The target is an archaeal pyrrolidone-carboxylate peptidase.

Target sequence: MKVILLTGFEPFGGSHINPSIEACKPLDGKEYNGYKVKVVEIPLRFDEVRSRLIKAIEVTKPSAVLSTGQAGSSMIRLERVAINVADARIAYNCGKHPVDEPIVEGGPVAYFSNLPLRNMLAAIEEEKIPVAISNSAGTFGCNHIFYDLMHYLKESDLRVPGGFIHVPSLPEQVMKKKGPSMSLGQIVKALDTAVKIIAESL

Starting nanobody, numbered sequentially along its chain: EVQLQESGGGLVQAGGSLRLSCAASGSTSGIELMGWYRQAPGKQREVVAVIDRDGIAAYVDSVKGRFTISRDNAKNTVYLQMNSLKPEDTAVYYCNVIIFGARLRNEWGKGTLVTVSS

Here is the predicted structure of the unmutated complex.
Amino acid sequence: MKVILLTGFEPFGGSHINPSIEACKPLDGKEYNGYKVKVVEIPLRFDEVRSRLIKAIEVTKPSAVLSTGQAGSSMIRLERVAINVADARIAYNCGKHPVDEPIVEGGPVAYFSNLPLRNMLAAIEEEKIPVAISNSAGTFGCNHIFYDLMHYLKESDLRVPGGFIHVPSLPEQVMKKKGPSMSLGQIVKALDTAVKIIAESL
Amino acid sequence: EVQLQESGGGLVQAGGSLRLSCAASGSTSGIELMGWYRQAPGKQREVVAVIDRDGIAAYVDSVKGRFTISRDNAKNTVYLQMNSLKPEDTAVYYCNVIIFGARLRNEWGKGTLVTVSS
Repeated sequence: MKVILLTGFEPFGGSHINPSIEACKPLDGKEYNGYKVKVVEIPLRFDEVRSRLIKAIEVTKPSAVLSTGQAGSSMIRLERVAINVADARIAYNCGKHPVDEPIVEGGPVAYFSNLPLRNMLAAIEEEKIPVAISNSAGTFGCNHIFYDLMHYLKESDLRVPGGFIHVPSLPEQVMKKKGPSMSLGQIVKALDTAVKIIAESL
Repeated sequence: EVQLQESGGGLVQAGGSLRLSCAASGSTSGIELMGWYRQAPGKQREVVAVIDRDGIAAYVDSVKGRFTISRDNAKNTVYLQMNSLKPEDTAVYYCNVIIFGARLRNEWGKGTLVTVSS
């Protein structure tokens, strides 16, 4: 069975939950257009993200890769571009605190997603879920994994489309700080819709 | 440049065990993943097991519970313990390392033959 690899991040920073992995879990093992979803949880650690991502790709041999992570937004964000910059607001869990450094020394300055972003956007809008194409995934863990993903796929000549979706915080995560959020059910529906469009485009 | 030397292949009866090893030498900094792949006659090369820098392994379903991958970072050596071997495990087994840099380098050993007789 051909595979679509879906990744989410483990909880970090004292939180017991991360919406990206939680929204991926209900999709694990589901089939779309002859493709089976495999969900892998990725640690949010500077020195482990890359090797864990590569390991997941080599073992699952996916036909497409969709990575996910949390952002402080009220919308699903379909990320257009990963940039070769590690500029972290806080230190990673391993203690490293890159400031304006390349993610890959000597690598290209940027990679575009090659997922069908416009079709994904339209389909998620049809489900009445707030969504936009975003032109910056930041310069911390989410951009980091997105850049490493695209660099790996391109350098491996795998001809495997890849990309990244930022998902909002869950309501329970923003009770005190009063930030934007989206229900887990809506996030799951958005990812289900995105994966369906990805599968149809293969 | 990285060079990979496999050893430990051979002929074994079904149900038996073999241990493969692969030593990496040369410019080994930057290795992100080490692993074993295999290629049976007339088939494409497939992943068997991989192990990351932290020693955390992953396996394809067909070998889970029977094969164990491990590594010795001081020696830059990766091992594959193969237990409960089946005739369908017959293949040339290749050691592989993935080096992540400005260019991705996907380095392969010459392979070692494992034959499992029924």

Every structure and effect described here comes from computer prediction, and none has been confirmed by experiment.

## Step 1: CDR2 and CDR3

What happens when the starting binder takes Ala57 to Gly and Phe100 to Trp?

Prediction: A gain, making this variant the reference, the design that later steps build on. Trp100 lies against the same target residues as Phe did: Arg50, Ile54, Val104, Asp148, His151 and Tyr152. Its larger ring may cover them better, though the contacts don't settle this. Position 57 only grazes target Lys55 either way, while binder Glu32 and Arg53 gain backbone hydrogen bonds to target Ser51.

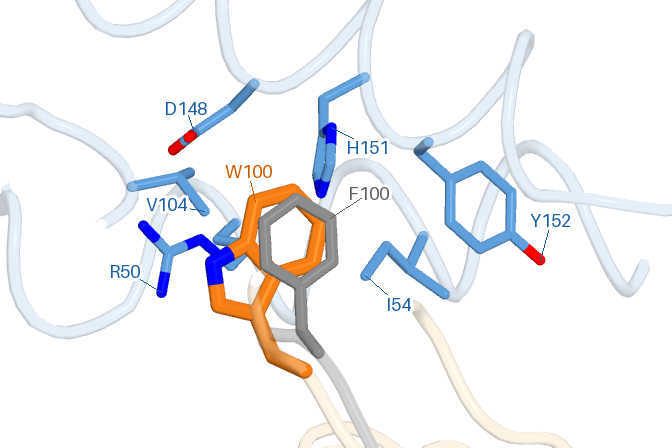
Phe100 to Trp among target Arg50, Ile54, His151 and Tyr152, with the old side chain gray, the new one orange and the target blue. Dashes in these pictures mark polar contacts in a single prediction; the text goes by what most predictions agree on, which may be fewer bonds.

## Step 2: CDR2 and CDR3

How does the reference respond to Val50 to Gly with Asn106 to Arg?

Prediction: The pair brings a gain and is carried forward. Asn106 had no stable partner, whereas Arg forms a salt bridge with target Glu58, despite the like charge of target Lys61 nearby. Gly50 gives up most of valine's contact with target Lys55, and the binder's framework Tyr37 gains a hydrogen bond to Lys61. The new charge pair is a plausible cause, but neither substitution is tested alone.

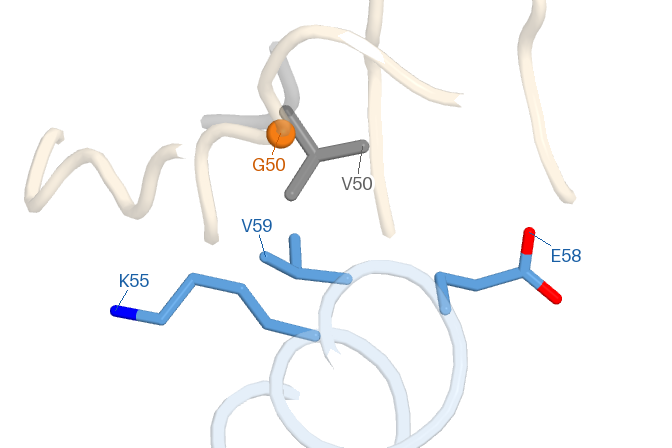
Val50 to Gly beside target Lys55, Glu58 and Val59.

## Step 3: CDR1 and CDR2

What comes of Glu32 to Thr, Leu33 to Val and Ala58 to Asp?

Prediction: A gain, and all three enter the reference. Thr32 keeps the backbone hydrogen bond to target Ser51 but no longer rests on target Arg50 and Ile54. The shorter Val33 trades target Glu58 for Ser51 while staying against Ile54 and Lys55. Binder Asp58 keeps alanine's contacts with target Lys55 and Val59 and adds a salt bridge to the lysine. The credit cannot be divided here.

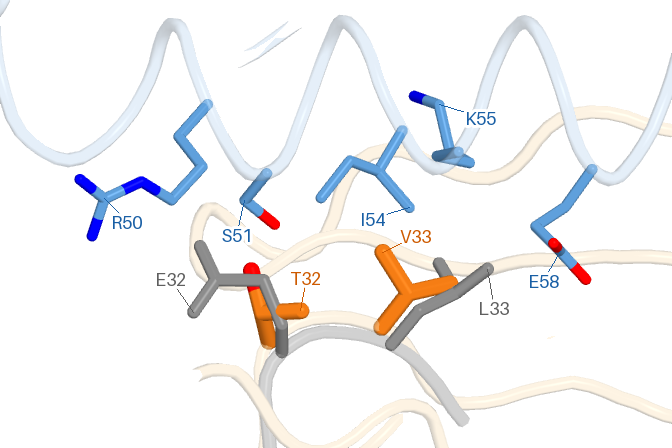
Leu33 to Val and Glu32 to Thr near target Arg50, Ser51, Ile54, Lys55 and Glu58.

## Step 4: CDR3

How do Leu104 to Pro and Arg106 to Gln fare?

Prediction: This is a loss, so the reference stands. Pro104 still touches target Tyr152 and Glu155 and adds His151, but proline has no backbone NH, and the hydrogen bond to Glu155 disappears. Gln106 reaches target Glu58 with a neutral hydrogen bond in place of the salt bridge. Either change could be responsible.

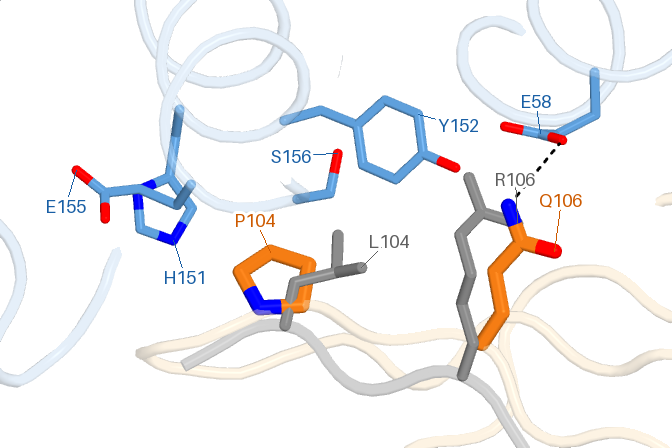
Leu104 to Pro and Arg106 to Gln with target Glu58, His151, Tyr152 and Glu155.

## Step 5: CDR2

What follows from Arg53 to Lys and Asp58 to Ala?

Prediction: Essentially no change, and neither is kept. Lys53 meets target Ser51 just as Arg did. Ala58 stays against target Lys55 and Val59 without the salt bridge, which suggests that this bridge contributed little in step 3.

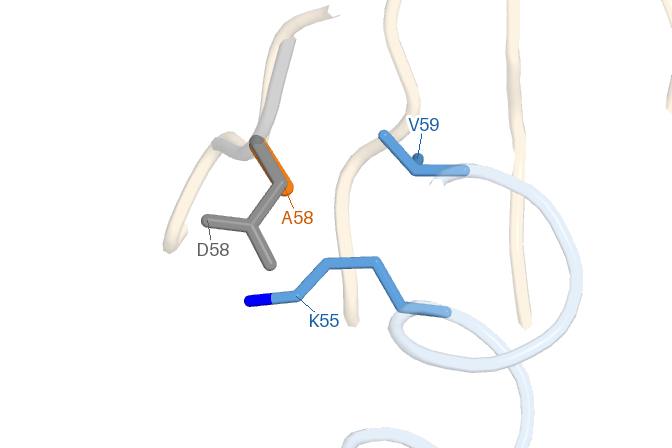
Asp58 to Ala next to target Lys55 and Val59.

## Step 6: CDR2 and CDR3

Suppose the binder takes Asp52 to Ser and Leu104 to Gln?

Prediction: The loss is large, and the variant is dropped. It cannot be placed reliably on the target, so its contacts are unknown. In the reference, Asp52 pairs with both target Arg52 and Lys55, which neutral serine cannot do, and Leu104 lies against target Tyr152 and Glu155. Removing the double salt bridge is a likely cause.

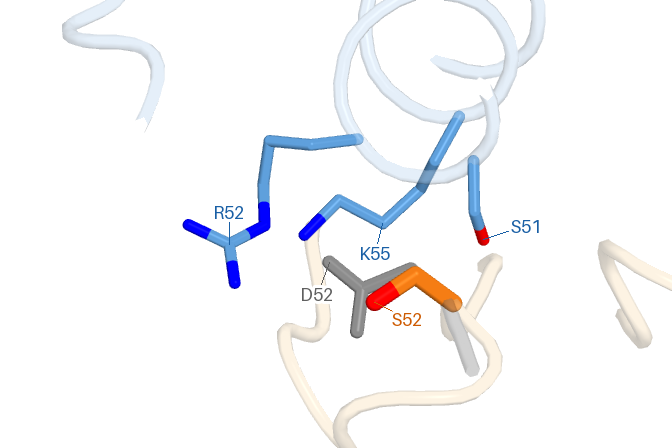
Asp52 to Ser, laid onto the reference pose, with target Ser51, Arg52 and Lys55.

## Step 7: CDR1 and CDR3

What is the effect of Thr32 to Asn with Arg106 to Asp?

Prediction: A large loss leaves the reference in place. Asn32 adds hydrogen bonds to target Ser51, but Asp106 finds no lasting partner, probably because target Glu58 repels it. Binder Arg103 and Leu104 also lose their salt bridge and hydrogen bond to target Glu155. Extra bonds in CDR1 apparently cannot make up for a loosened CDR3.

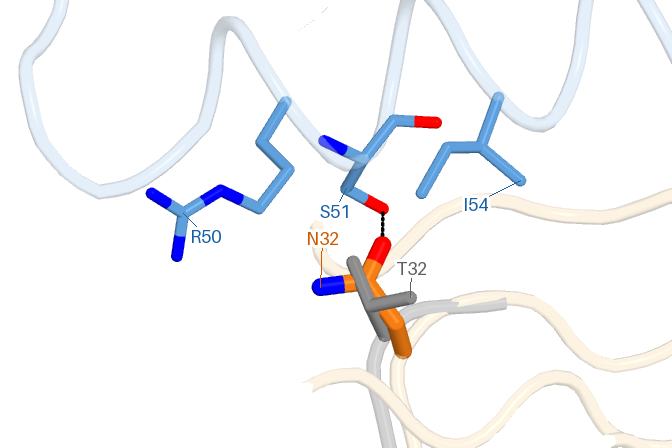
Thr32 to Asn beside target Arg50, Ser51 and Ile54.

## Step 8: CDR2 and CDR3

Where do Asp54 to Gly, Trp100 to Tyr and Arg103 to Lys leave the design?

Prediction: About level with the reference, which is retained. Tyr100 keeps tryptophan's neighbors and adds a hydrogen bond to target Asp148. Gly54 sheds both a salt bridge with target Arg52 and an unfavorable closeness to target Glu48, while Lys103 only brushes target Glu155, no longer pairing with it. These changes may offset one another, or each may be minor.

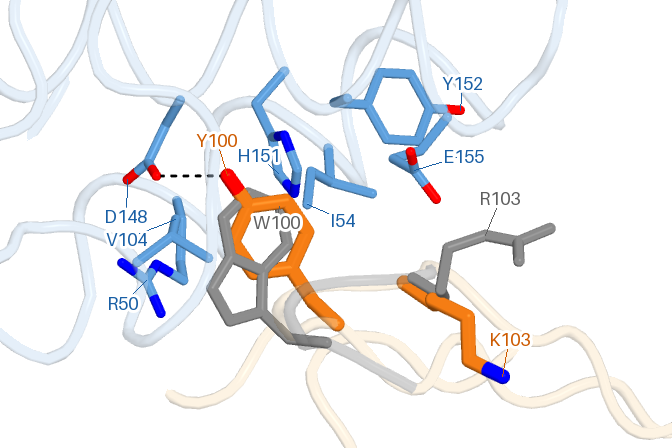
Trp100 to Tyr and Arg103 to Lys with target Arg50, Asp148, His151, Tyr152 and Glu155.

## Step 9: CDR2 and CDR3

What do Gly50 to Glu and Ala102 to Asn do?

Prediction: They produce a large loss and are discarded. Glu50 presses against target Lys55, Glu58 and Val59, bringing two acids together, and binder Val33 and Asp52 no longer nestle against Lys55. Asn102 touches target Gly106 as alanine did. Crowding and repulsion at binder position 50 seem the likelier explanation.

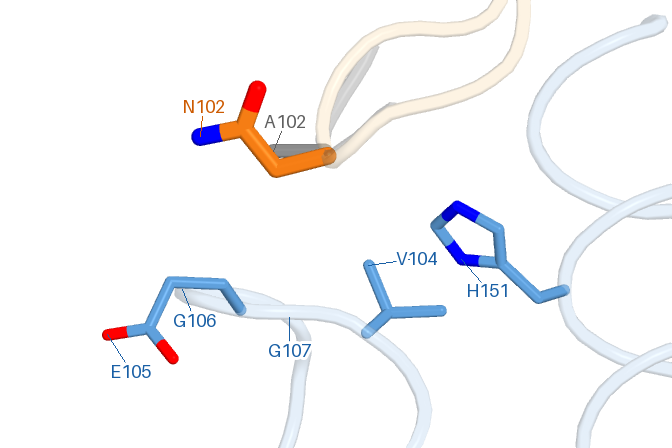
Ala102 to Asn near target Val104, Glu105, Gly106, Gly107 and His151.

## Step 10: CDR1, CDR2 and CDR3

How does the binder do with Thr32 to Ala, Ile51 to Leu and Trp100 to Ile?

Prediction: There is no clear difference, so the reference holds. Ala32 keeps the backbone hydrogen bond to target Ser51, and position 51 remains at the fringe of target Lys55. Ile100 retains target Arg50, His151 and Tyr152 but loses Ile54, Val104 and Asp148. An aromatic ring seems optional here, which cautions against crediting step 1 to tryptophan's size alone.

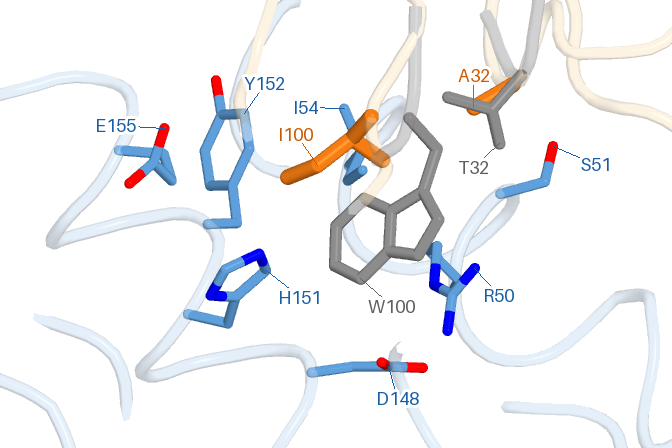
Trp100 to Ile and Thr32 to Ala with target Arg50, Ser51, Ile54, His151 and Tyr152.

## Step 11: CDR2 and CDR3

What results from Gly50 to Asp, Ile98 to Gln and Arg103 to Asn?

Prediction: A large loss, with no trustworthy binding arrangement, and the variant is set aside. In the reference pose, Asp50 would again put an acid near target Glu58. Gln98 would replace a hydrophobic contact with target Ile54, and Asn103 could not form the salt bridge to target Glu155. Only the first echoes an earlier loss, but any could contribute.

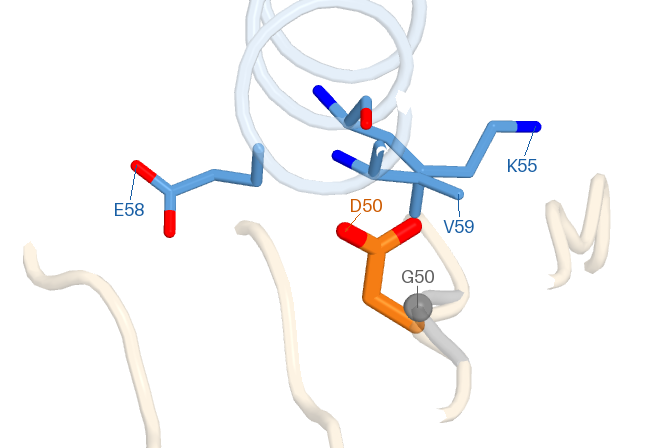
Gly50 to Asp, laid onto the reference pose, with target Lys55, Glu58 and Val59.

## Step 12: CDR3

What happens with Trp100 to Tyr and Leu104 to Arg?

Prediction: The result is roughly unchanged, as is the reference. Tyr100 again hydrogen-bonds to target Asp148. Arg104 preserves leucine's contact with target Tyr152 and its backbone bond to Glu155, perhaps because its long stem can lie where leucine did. It adds a hydrogen bond to target Ser156, while binder Arg103 loses its salt bridge to Glu155.

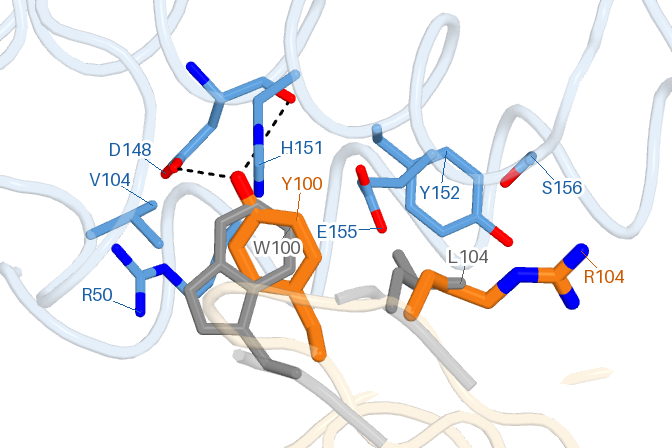
Trp100 to Tyr and Leu104 to Arg with target Asp148, His151, Tyr152, Glu155 and Ser156.

## Step 13: CDR2 and CDR3

How do Asp52 to Glu, Asp54 to Ala and Leu104 to Ala compare with the reference?

Prediction: They amount to a loss and are not adopted. Glu52 keeps both salt bridges to target Arg52 and Lys55, but its extra length may shift the fit, since binder Thr32 and Arg53 each lose a contact with target Ser51. Ala54 gives up its position's bridge to target Arg52, and Ala104 lacks the backbone bond to target Glu155. No single cause stands out.

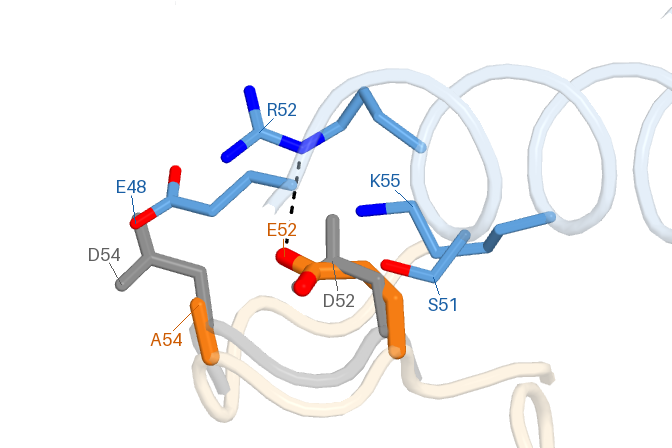
Asp52 to Glu and Asp54 to Ala with target Glu48, Ser51, Arg52 and Lys55.

## Step 14: CDR2 and CDR3

What about Asp52 to Ser together with Arg103 to Tyr?

Prediction: The pair causes a large loss and is rejected, with no dependable pose emerging. Tyr103 cannot form a salt bridge to target Glu155, but steps 8 and 12 did without that bridge. Ser52 is shared with step 6, strengthening the inference that the acid facing target Arg52 and Lys55 anchors the binder.

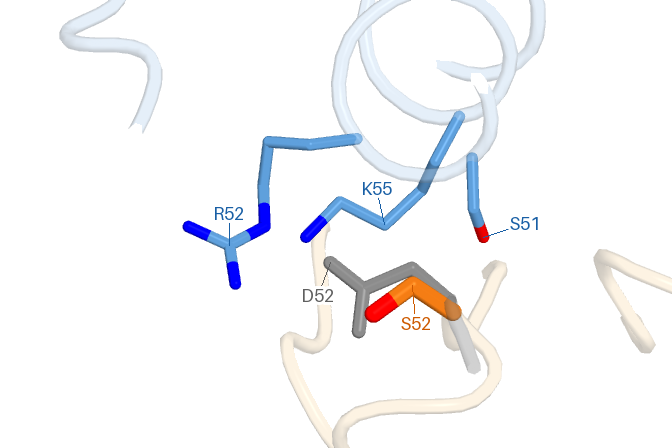
Asp52 to Ser, laid onto the reference pose, beside target Ser51, Arg52 and Lys55.

## Step 15: CDR2 and CDR3

What is the outcome of Ile51 to Val and Arg103 to Leu?

Prediction: Little moves either way, and the reference stays. Val51, like isoleucine, hardly meets target Lys55. Leu103 only skims target Glu155, further evidence that the salt bridge there is dispensable.

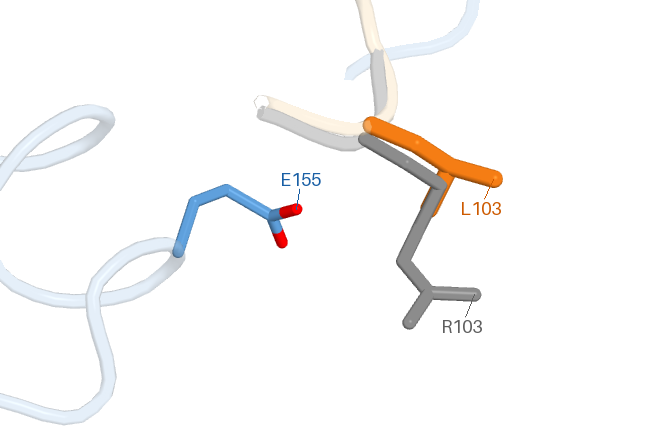
Arg103 to Leu beside target Glu155.

## Step 16: CDR1, CDR2 and CDR3

What do Thr32 to His, Gly50 to Gln and Leu104 to Arg bring?

Prediction: A large loss, and none is kept. The binder is modelled in a different pose, where His32 grazes target Val39, Gln50 has no consistent partner, and Arg104 meets target Pro11, Glu22 and Glu41. Since Arg104 was tolerated in step 12, the added bulk at 32 or 50 more probably disrupts the original fit.

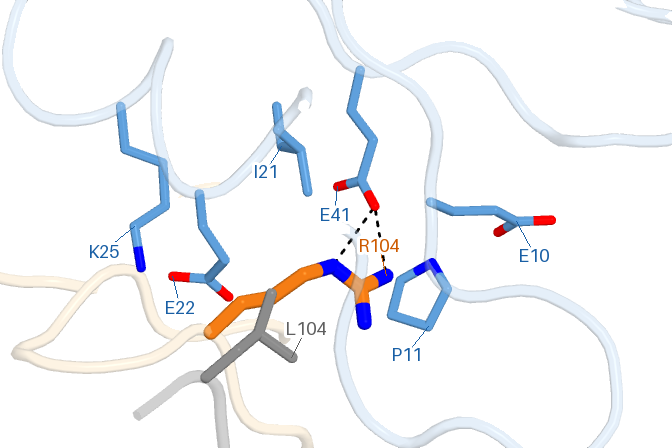
Leu104 to Arg, with the old binder laid onto the new pose, near target Pro11, Glu22 and Glu41.

## Step 17: CDR2 and CDR3

How does the design respond to Ile51 to Phe, Asp52 to Tyr and Leu104 to Gln?

Prediction: The loss is large, no convincing pose is found, and the reference remains. Tyr52 puts a bulky neutral ring where aspartate paired with target Arg52 and Lys55. Phe51 and Gln104 may add to the damage, but every variant lacking an acid at binder position 52 has lost its pose.

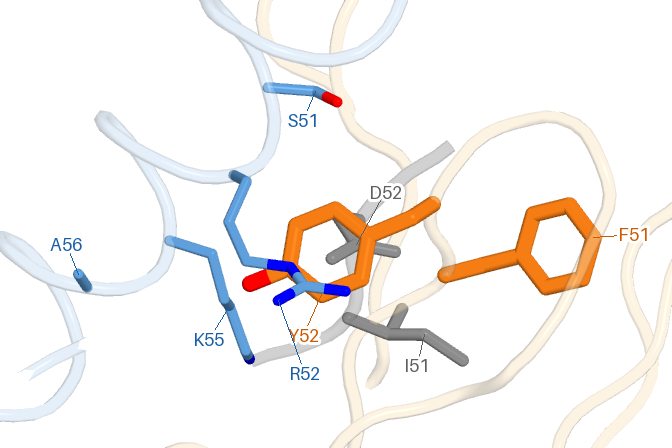
Asp52 to Tyr and Ile51 to Phe, laid onto the reference pose, with target Ser51, Arg52, Lys55 and Ala56.

## What the target wants

The best design is the reference from step 3, a large predicted gain over the start with a confidently modelled interface. It carries Thr32, Val33, Gly50, Gly57, Asp58, Trp100 and Arg106.

Final sequence: EVQLQESGGGLVQAGGSLRLSCAASGSTSGITVMGWYRQAPGKQREVVAGIDRDGIGDYVDSVKGRFTISRDNAKNTVYLQMNSLKPEDTAVYYCNVIIWGARLRREWGKGTLVTVSS

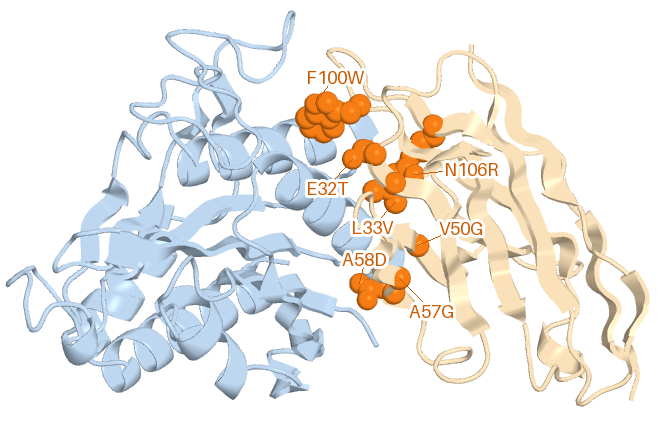
The final complex, with the target pale blue, the binder pale orange and side chains that differ from the start as orange spheres.

The predictions favor complementary charges on the target's helical face: an acid at binder position 52, preferably Asp, for target Arg52 and Lys55, and Arg at 106 for target Glu58. Between them, they favor Gly at binder position 50, with Val33 and Ile98 against target Ile54.

In CDR3, position 100 suits a sizeable, mostly hydrophobic side chain against target Arg50, His151 and Tyr152, with Trp, Tyr and Ile performing similarly. Position 104 suits Leu or Arg, which lie along target Tyr152 and keep the backbone bond to Glu155. The salt bridges from binder positions 54, 58 and 103 appear less important.

The predictions argue against a neutral residue at binder position 52, an acid at 50 or 106 near target Glu58, and probably long polar side chains at 50 or Pro and Ala at 104. Because every substitution came with others, these preferences remain inferences.